An arginine stands out in this site on bacterial acylphosphatase, its positive charge placed where a glycine-rich loop runs into a helix.

Target sequence: MSRIMARVSGIVQGVGFRYFVIRKATAYGLRGYVRNCFDGDVEVEAEGDKLMLEQLIEDLGRGPICAKVKNVETEWFDDEKGYRTFTLET

Starting minibinder: MSYELSPEARRIMKRAFGEDFLELERRYRRVARRAPNSPEARELYGALIDAADEFADLENGEPSERLRRRIFRRLRRLLREAERAAAAQ

Predicted structure:
């Protein structure tokens, strides 16, 4: 099991991005959170199966139809923090 | 820096609320200029972003009348709180 921390930049707040992430992460059996950052970015921390994490990163680069993703900065970890679910943070 | 909605988020909010949103946005910008770091202004901005997020996620792109009224009532309350906080500075 692996963990990622991702920072998504672009037109990503106010366009349904957090809901898009929750749907994908839940479908992939991943745990963690998604939140809007003060600077306009979206932060995603997810843990679970590495292949599913790789798929999530690909989805983050695309986003929902209203989003315009500029960059997805991702850091990988070999440990898990032990999240039980995937939540939307505010 | 002031907290401004992206062009896409603005379009979503204008579609949902029309001229009522434009007036709310004008008053919000005044608050943000007067008191850019106030907690009340930040809460209002977050609520604007949350509303746009929720409306953008709707399957047909149209909120129900009940949802629109509930969200707009909350935005108006937060705006008045932010205006009061800015006036107290």
């Amino acid at each position: 099991m692996s963990r990622i921390m991702a920072r998504v930049s672009g037109i990503v707040q106010g366009v349904g991005f957090r809901y898009f992430v929750i749907r994908k992460a839940t479908a992939y059996g991943l745990r963690g959170y998604v939140r809007n950052c003060f600077d306009g970015d979206v932060e995603v921390e997810a843990e679970g199966d590495k292949l599913m994490l790789e798929q999530l990163i690909e989805d983050l680069g695309r986003g929902p139809i209203c989003a315009k993703v500029k960059n997805v900065e991702t850091e990988w970890f070999d440990d898990e923090k032990g999240y039980r679910t995937f939540t939307l943070e505010t | 820096m002031s907290y401004e909605l992206s062009p896409e988020a603005r379009r979503i909010m204008k579609r949902a609320f029309g001229e009522d949103f434009l007036e709310l946005e004008r008053r919000y910008r005044r608050v943000a200029r007067r008191a850019p770091n106030s907690p009340e202004a930040r809460e209002l901005y977050g609520a604007l972003i949350d509303a746009a997020d929720e409306f953008a996620d709707l399957e047909n792109g149209e909120p129900s009348e009940r949802l629109r009224r509930r969200i707009f009532r909350r935005l108006r309350r937060l705006l008045r709180e932010a205006e009061r906080a800015a006036a107290a500075q």

The binder laid its third helix against that arginine, Arg18, and the target's Gln13 to Gly16 loop, with its first helix alongside. The structures and binding effects described here, however plausible, were computed rather than measured. Each variant was made from the best design up to that point, the template.

## Position 53

With aspartate 53 to valine, the modelled complex seemed far more loosely bound. In the third helix, Asp53 had hydrogen-bonded to the target backbone at Gly14, Val15 and Gly16, rested against Tyr19 and formed a salt bridge with Arg18. Valine's side chain offers neither charge nor hydrogen bonds, which probably explains why no reliable pose emerged.

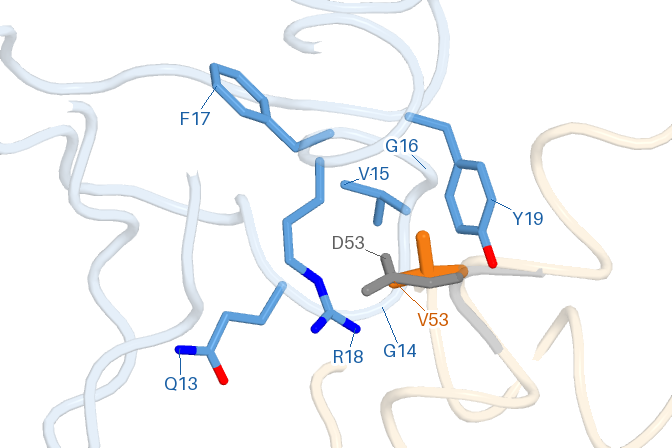
Aspartate 53 to valine, overlaid on the template's pose by target residues Gln13 to Tyr19, with the old side chain gray, the new orange and the target blue. These views use one predicted model apiece and draw its polar contacts as dashes; only those that persist from model to model count as bonds in the text.

## Positions 53, 54 and 57

Next came aspartate 53 to serine, glutamate 54 to isoleucine and aspartate 57 to serine. Predicted binding was greatly diminished. Glu54 had only grazed the target's Tyr19, so the likelier cause was losing the aspartates' salt bridges to target Arg18 and Arg23.

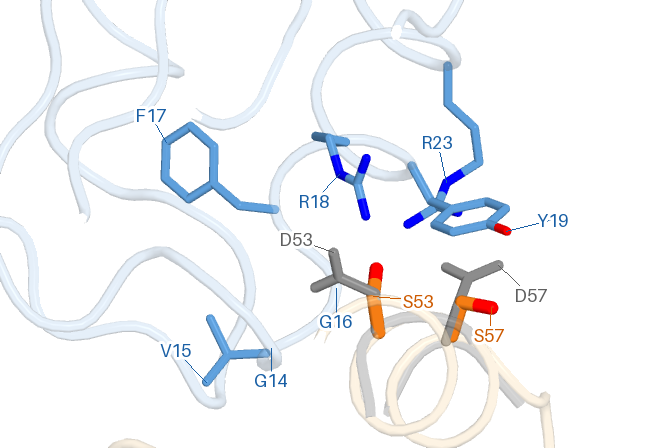
Aspartates 53 and 57 to serine, overlaid on the template's pose near target Arg18, Tyr19 and Arg23.

## Positions 3, 6 and 9

Tyrosine 3 to asparagine, serine 6 to aspartate and alanine 9 to histidine were expected to weaken binding severely. Tyr3 had leaned on the target's Phe38, and Ala9 on its Gly14. Lost aromatic packing or crowding by histidine could have been responsible. The starting design remained the template.

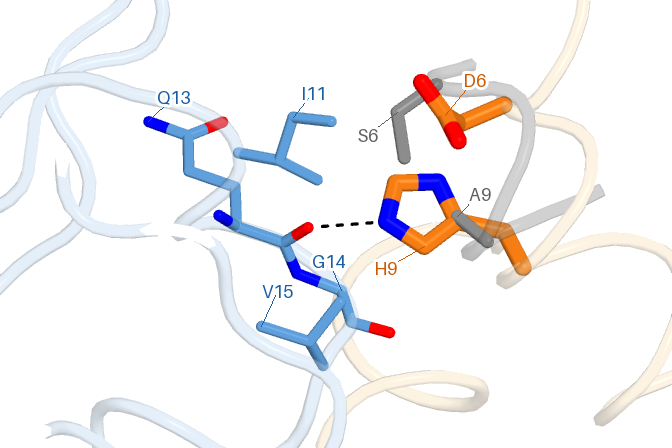
Alanine 9 to histidine and serine 6 to aspartate, near target Ile11, Gln13 and Gly14.

## Position 52

Versus the template, the alanine 52 to serine variant was predicted to be the stronger binder. Serine kept alanine's contact with the target's Gly14 and added a hydrogen bond to its backbone, apparently a good return for so little bulk. Although the binder's Arg42 lost contact with target Phe38, this became the template.

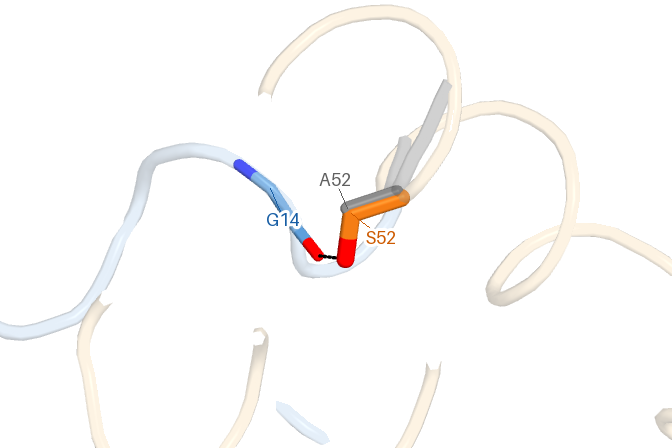
Alanine 52 to serine, beside target Gly14.

## Positions 42, 52 and 53

With arginine 42 to leucine, serine 52 to histidine and aspartate 53 to glutamine, computed binding was much poorer. Arg42 no longer had a steady partner. I suspect instead that histidine was too large beside the target's Gly14, and that neutral glutamine could not replace the charge facing its Arg18.

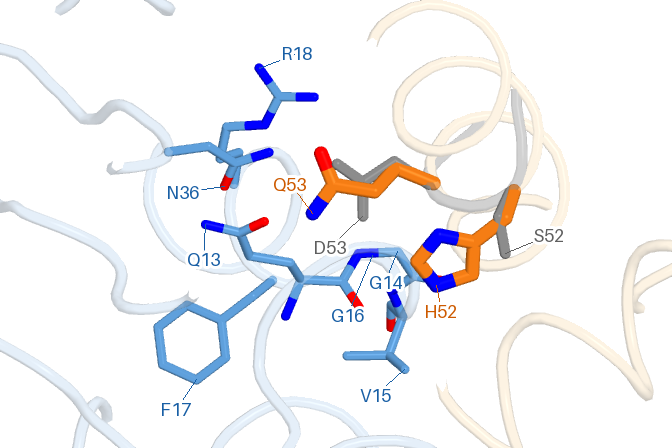
Aspartate 53 to glutamine and serine 52 to histidine, overlaid on the template's pose near target Gly14 and Arg18.

## Positions 52, 53, 57 and 75

The variant combining serine 52 to valine, aspartate 53 to glutamate, aspartate 57 to arginine and leucine 75 to phenylalanine was predicted to associate far less readily. Glutamate kept the charge but may have been too long for the target loop. Equally, the Ser52 hydroxyl was gone, and Arg57 risked repelling the target's Arg23.

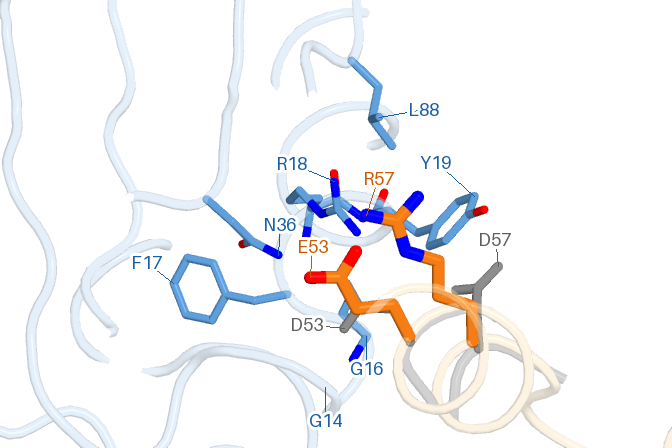
Aspartate 53 to glutamate and aspartate 57 to arginine, overlaid on the template's pose near target Arg18 and Tyr19.

## Positions 6, 53 and 57

With serine 6 to tryptophan, aspartate 53 to threonine and aspartate 57 to phenylalanine, the modelled complex seemed much looser. Neither replacement for aspartate could form a salt bridge, and tryptophan may have been awkward where serine had just brushed the target's Ile11 and Gln13.

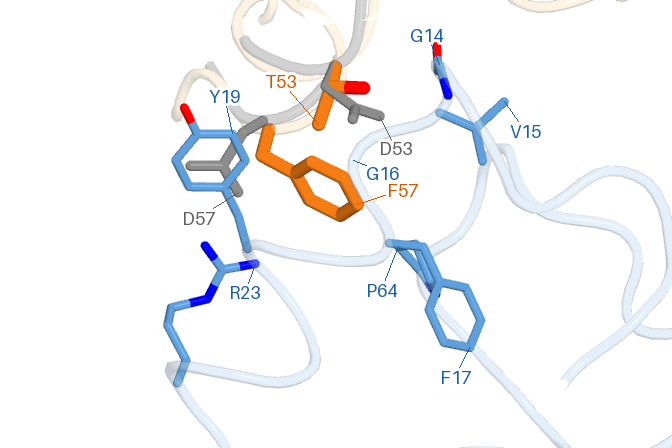
Aspartate 53 to threonine and aspartate 57 to phenylalanine, overlaid on the template's pose near target Gly14, Tyr19 and Arg23.

## Positions 8, 53, 54 and 57

Here the mutations were glutamate 8 to glutamine, aspartate 53 to threonine, glutamate 54 to lysine and aspartate 57 to valine. Predicted binding fell sharply. The template's Glu8 had lain against target Ile11 and paired with Lys68, so this variant removed the acidic partners of Lys68 and Arg23 as well as Asp53, presumably a poor match for a basic surface.

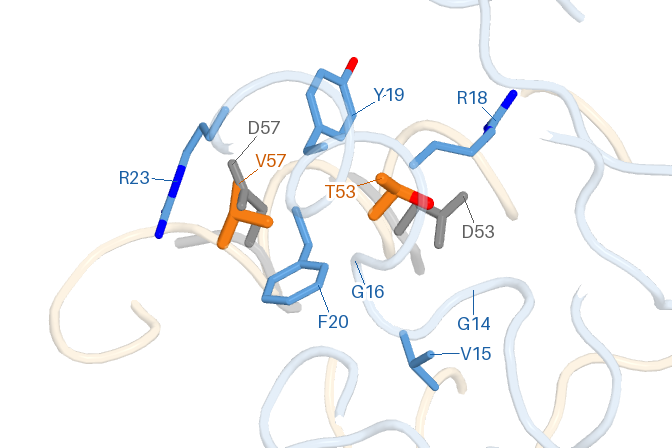
Aspartate 53 to threonine and aspartate 57 to valine, near target Arg18, Tyr19 and Arg23.

## Position 52 revisited

Serine 52 to valine, on its own, was expected to weaken binding greatly. The hydrogen bond to the target's Gly14 was no longer possible, but alanine had managed without it. The likelier problem was fitting a branched side chain so close to the loop. The template kept Ser52.

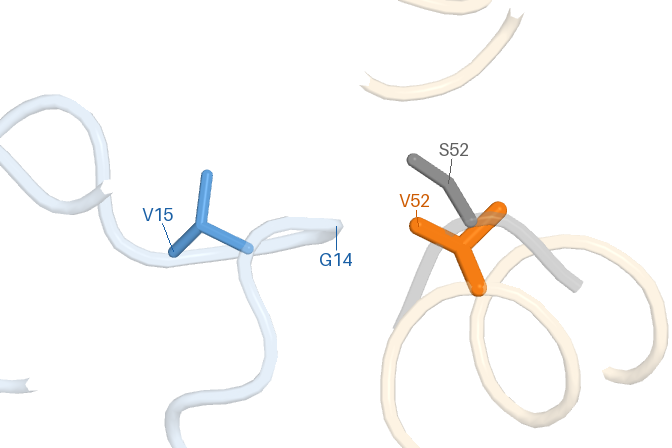
Serine 52 to valine, beside target Gly14 and Val15.

## Positions 45, 55 and 57

The variant with tyrosine 45 to phenylalanine, phenylalanine 55 to valine and aspartate 57 to asparagine was predicted to bind more strongly than the template. Asn57 still lay against the target's Tyr19 and replaced the salt bridge to Arg23 with a hydrogen bond, so charge seemed dispensable here. Positions 45 and 55 made no steady target contact before or after, yet the gain could not be assigned to any one mutation. All three were carried forward.

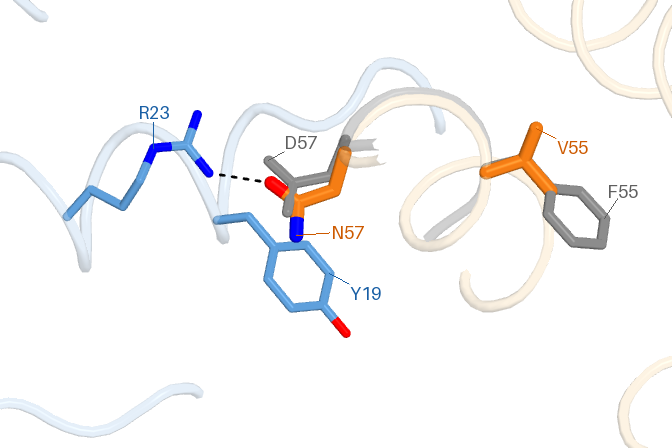
Aspartate 57 to asparagine and phenylalanine 55 to valine, with target Tyr19 and Arg23.

## Positions 14, 46 and 72

With lysine 14 to leucine, glycine 46 to asparagine and phenylalanine 72 to leucine, computed binding was comparable. None of these binder positions steadily touched the target in either form, and the template stayed as it was.

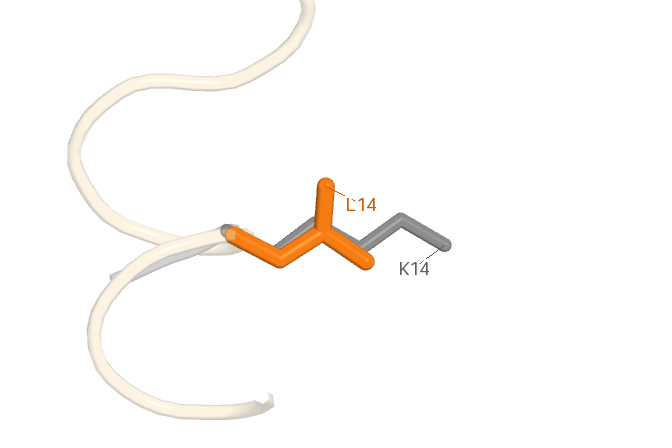
Lysine 14 to leucine, with no target residue close enough to draw.

## Positions 9, 42, 53 and 56

A variant carrying alanine 9 to serine, arginine 42 to asparagine, aspartate 53 to leucine and alanine 56 to glutamine was modelled as associating far less readily. Leucine could not reproduce the polar bonds of Asp53. The alanines had sat against the target's Gly14 and Val15, where larger residues may have compounded the damage.

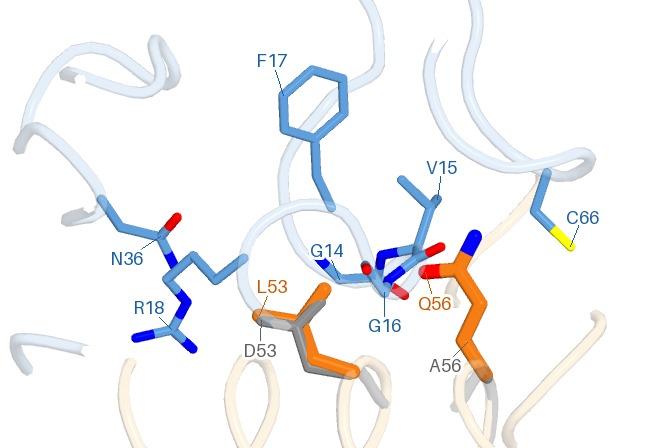
Aspartate 53 to leucine and alanine 56 to glutamine, overlaid on the template's pose near target Gly14, Val15 and Arg18.

## Position 46

With glycine 46 to asparagine alone, the modelled complex seemed about as tightly bound. Neither residue at this third-helix position engaged the target steadily, and the mutation was not kept.

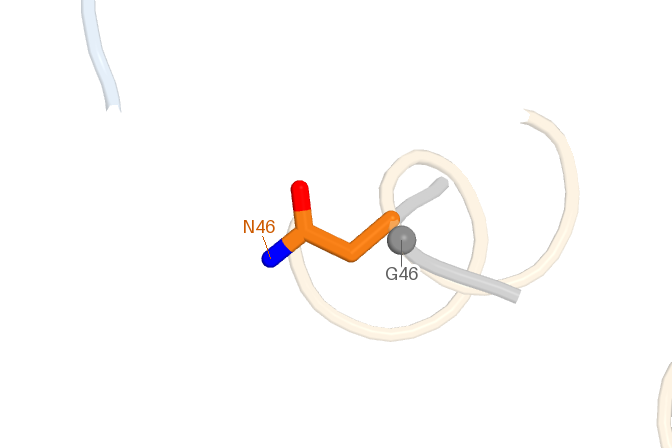
Glycine 46 to asparagine, with no target residue near enough to show.

## Positions 6, 11, 72 and 81

Serine 6 to asparagine was combined with arginine 11 to glutamate, phenylalanine 72 to leucine and glutamate 81 to arginine. Predicted binding was enhanced. Where serine had only skimmed the surface, the longer Asn6 reached from the binder's opening loop to pack against target Ile11 and hydrogen-bond to the Gln13 backbone. The other positions had no steady target contacts, making Asn6 a plausible but unproven cause. All four entered the template.

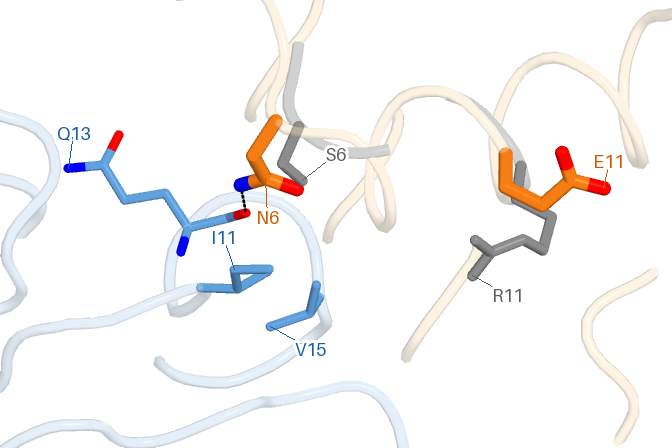
Serine 6 to asparagine and arginine 11 to glutamate, with target Ile11, Gln13 and Val15.

## Positions 6, 12, 50 and 57

Asparagine 6 to valine, isoleucine 12 to phenylalanine, aspartate 50 to glutamine and asparagine 57 to leucine were expected to weaken binding drastically. They removed the side chains that had bonded to the target's Gln13 and Arg23, along with Asp50's salt bridge to Arg18. Phenylalanine may also have fitted poorly where Ile12 had met target Val15 and Cys66.

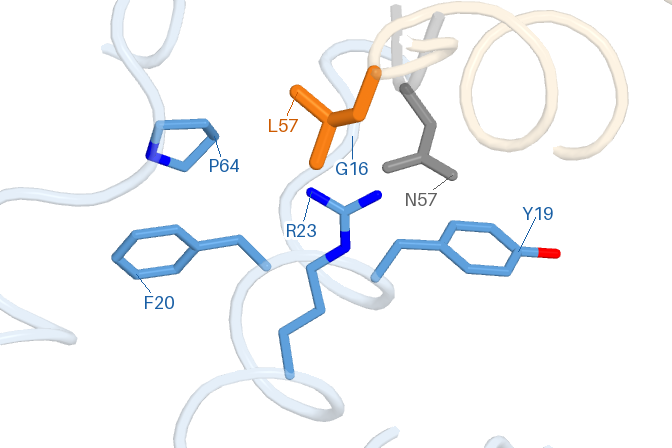
Asparagine 57 to leucine, near target Tyr19, Phe20 and Arg23.

## Positions 8, 9, 49 and 57

Versus the template, the variant with glutamate 8 to histidine, alanine 9 to glycine, isoleucine 49 to methionine and asparagine 57 to arginine was predicted to be much the weaker binder. It gave up the acid facing target Lys68 and put a positive charge near Arg23. Ala9's packing against target Gly14, and Ile49's against Gln13, may also have suffered, but no trustworthy pose showed this. The template was retained.

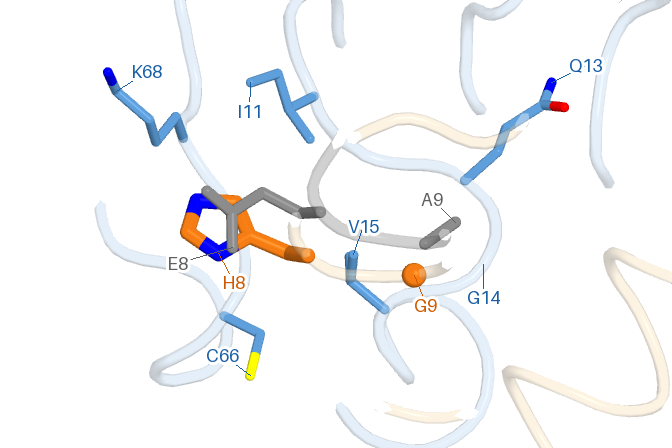
Glutamate 8 to histidine and alanine 9 to glycine, near target Ile11, Gly14 and Lys68.

## What the target wants

The best design was the variant that introduced Asn6, Glu11, Leu72 and Arg81 on top of Ser52, Phe45, Val55 and Asn57. It was predicted to bind far better than the start, with a confidently modelled interface.

Final sequence: MSYELNPEAREIMKRAFGEDFLELERRYRRVARRAPNSPEARELFGALIDASDEVANLENGEPSERLRRRILRRLRRLLRRAERAAAAQ

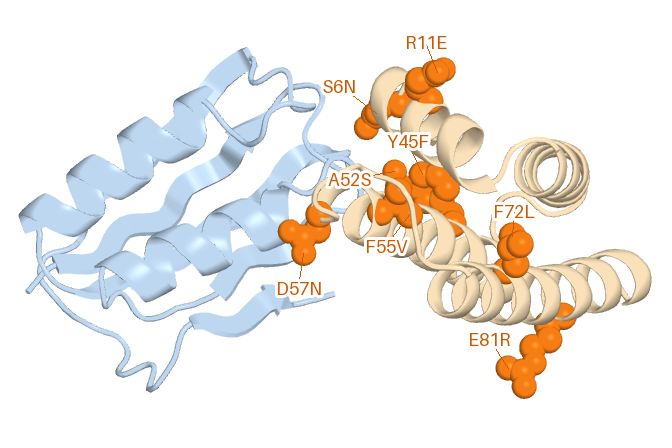
The whole final complex, with the target pale blue, the binder pale orange and side chains that differ from the start as orange spheres.

The predictions favored, above all, aspartate at binder position 53, engaging both the target's Gly14 to Gly16 backbone and Arg18. Every variant replacing it fared far worse, although only valine was tested alone. Next door, they favored a small hydrogen-bonding serine at 52 over alanine, and strongly over valine.

With less certainty, since the mutations came in groups, they favored asparagine at 6 for the target's Gln13 backbone and at 57 for its Tyr19 and Arg23. The best model also kept the acids Glu8 and Asp50 opposite target Lys68 and Arg18, small Ala9 and Ala56 against the loop, and Ile12 and Ile49 for packing. The changes to avoid, on these predictions, were adding bulk against the glycine-rich loop, swapping its polar partners for hydrophobic residues, and placing positive charge opposite the target's arginines.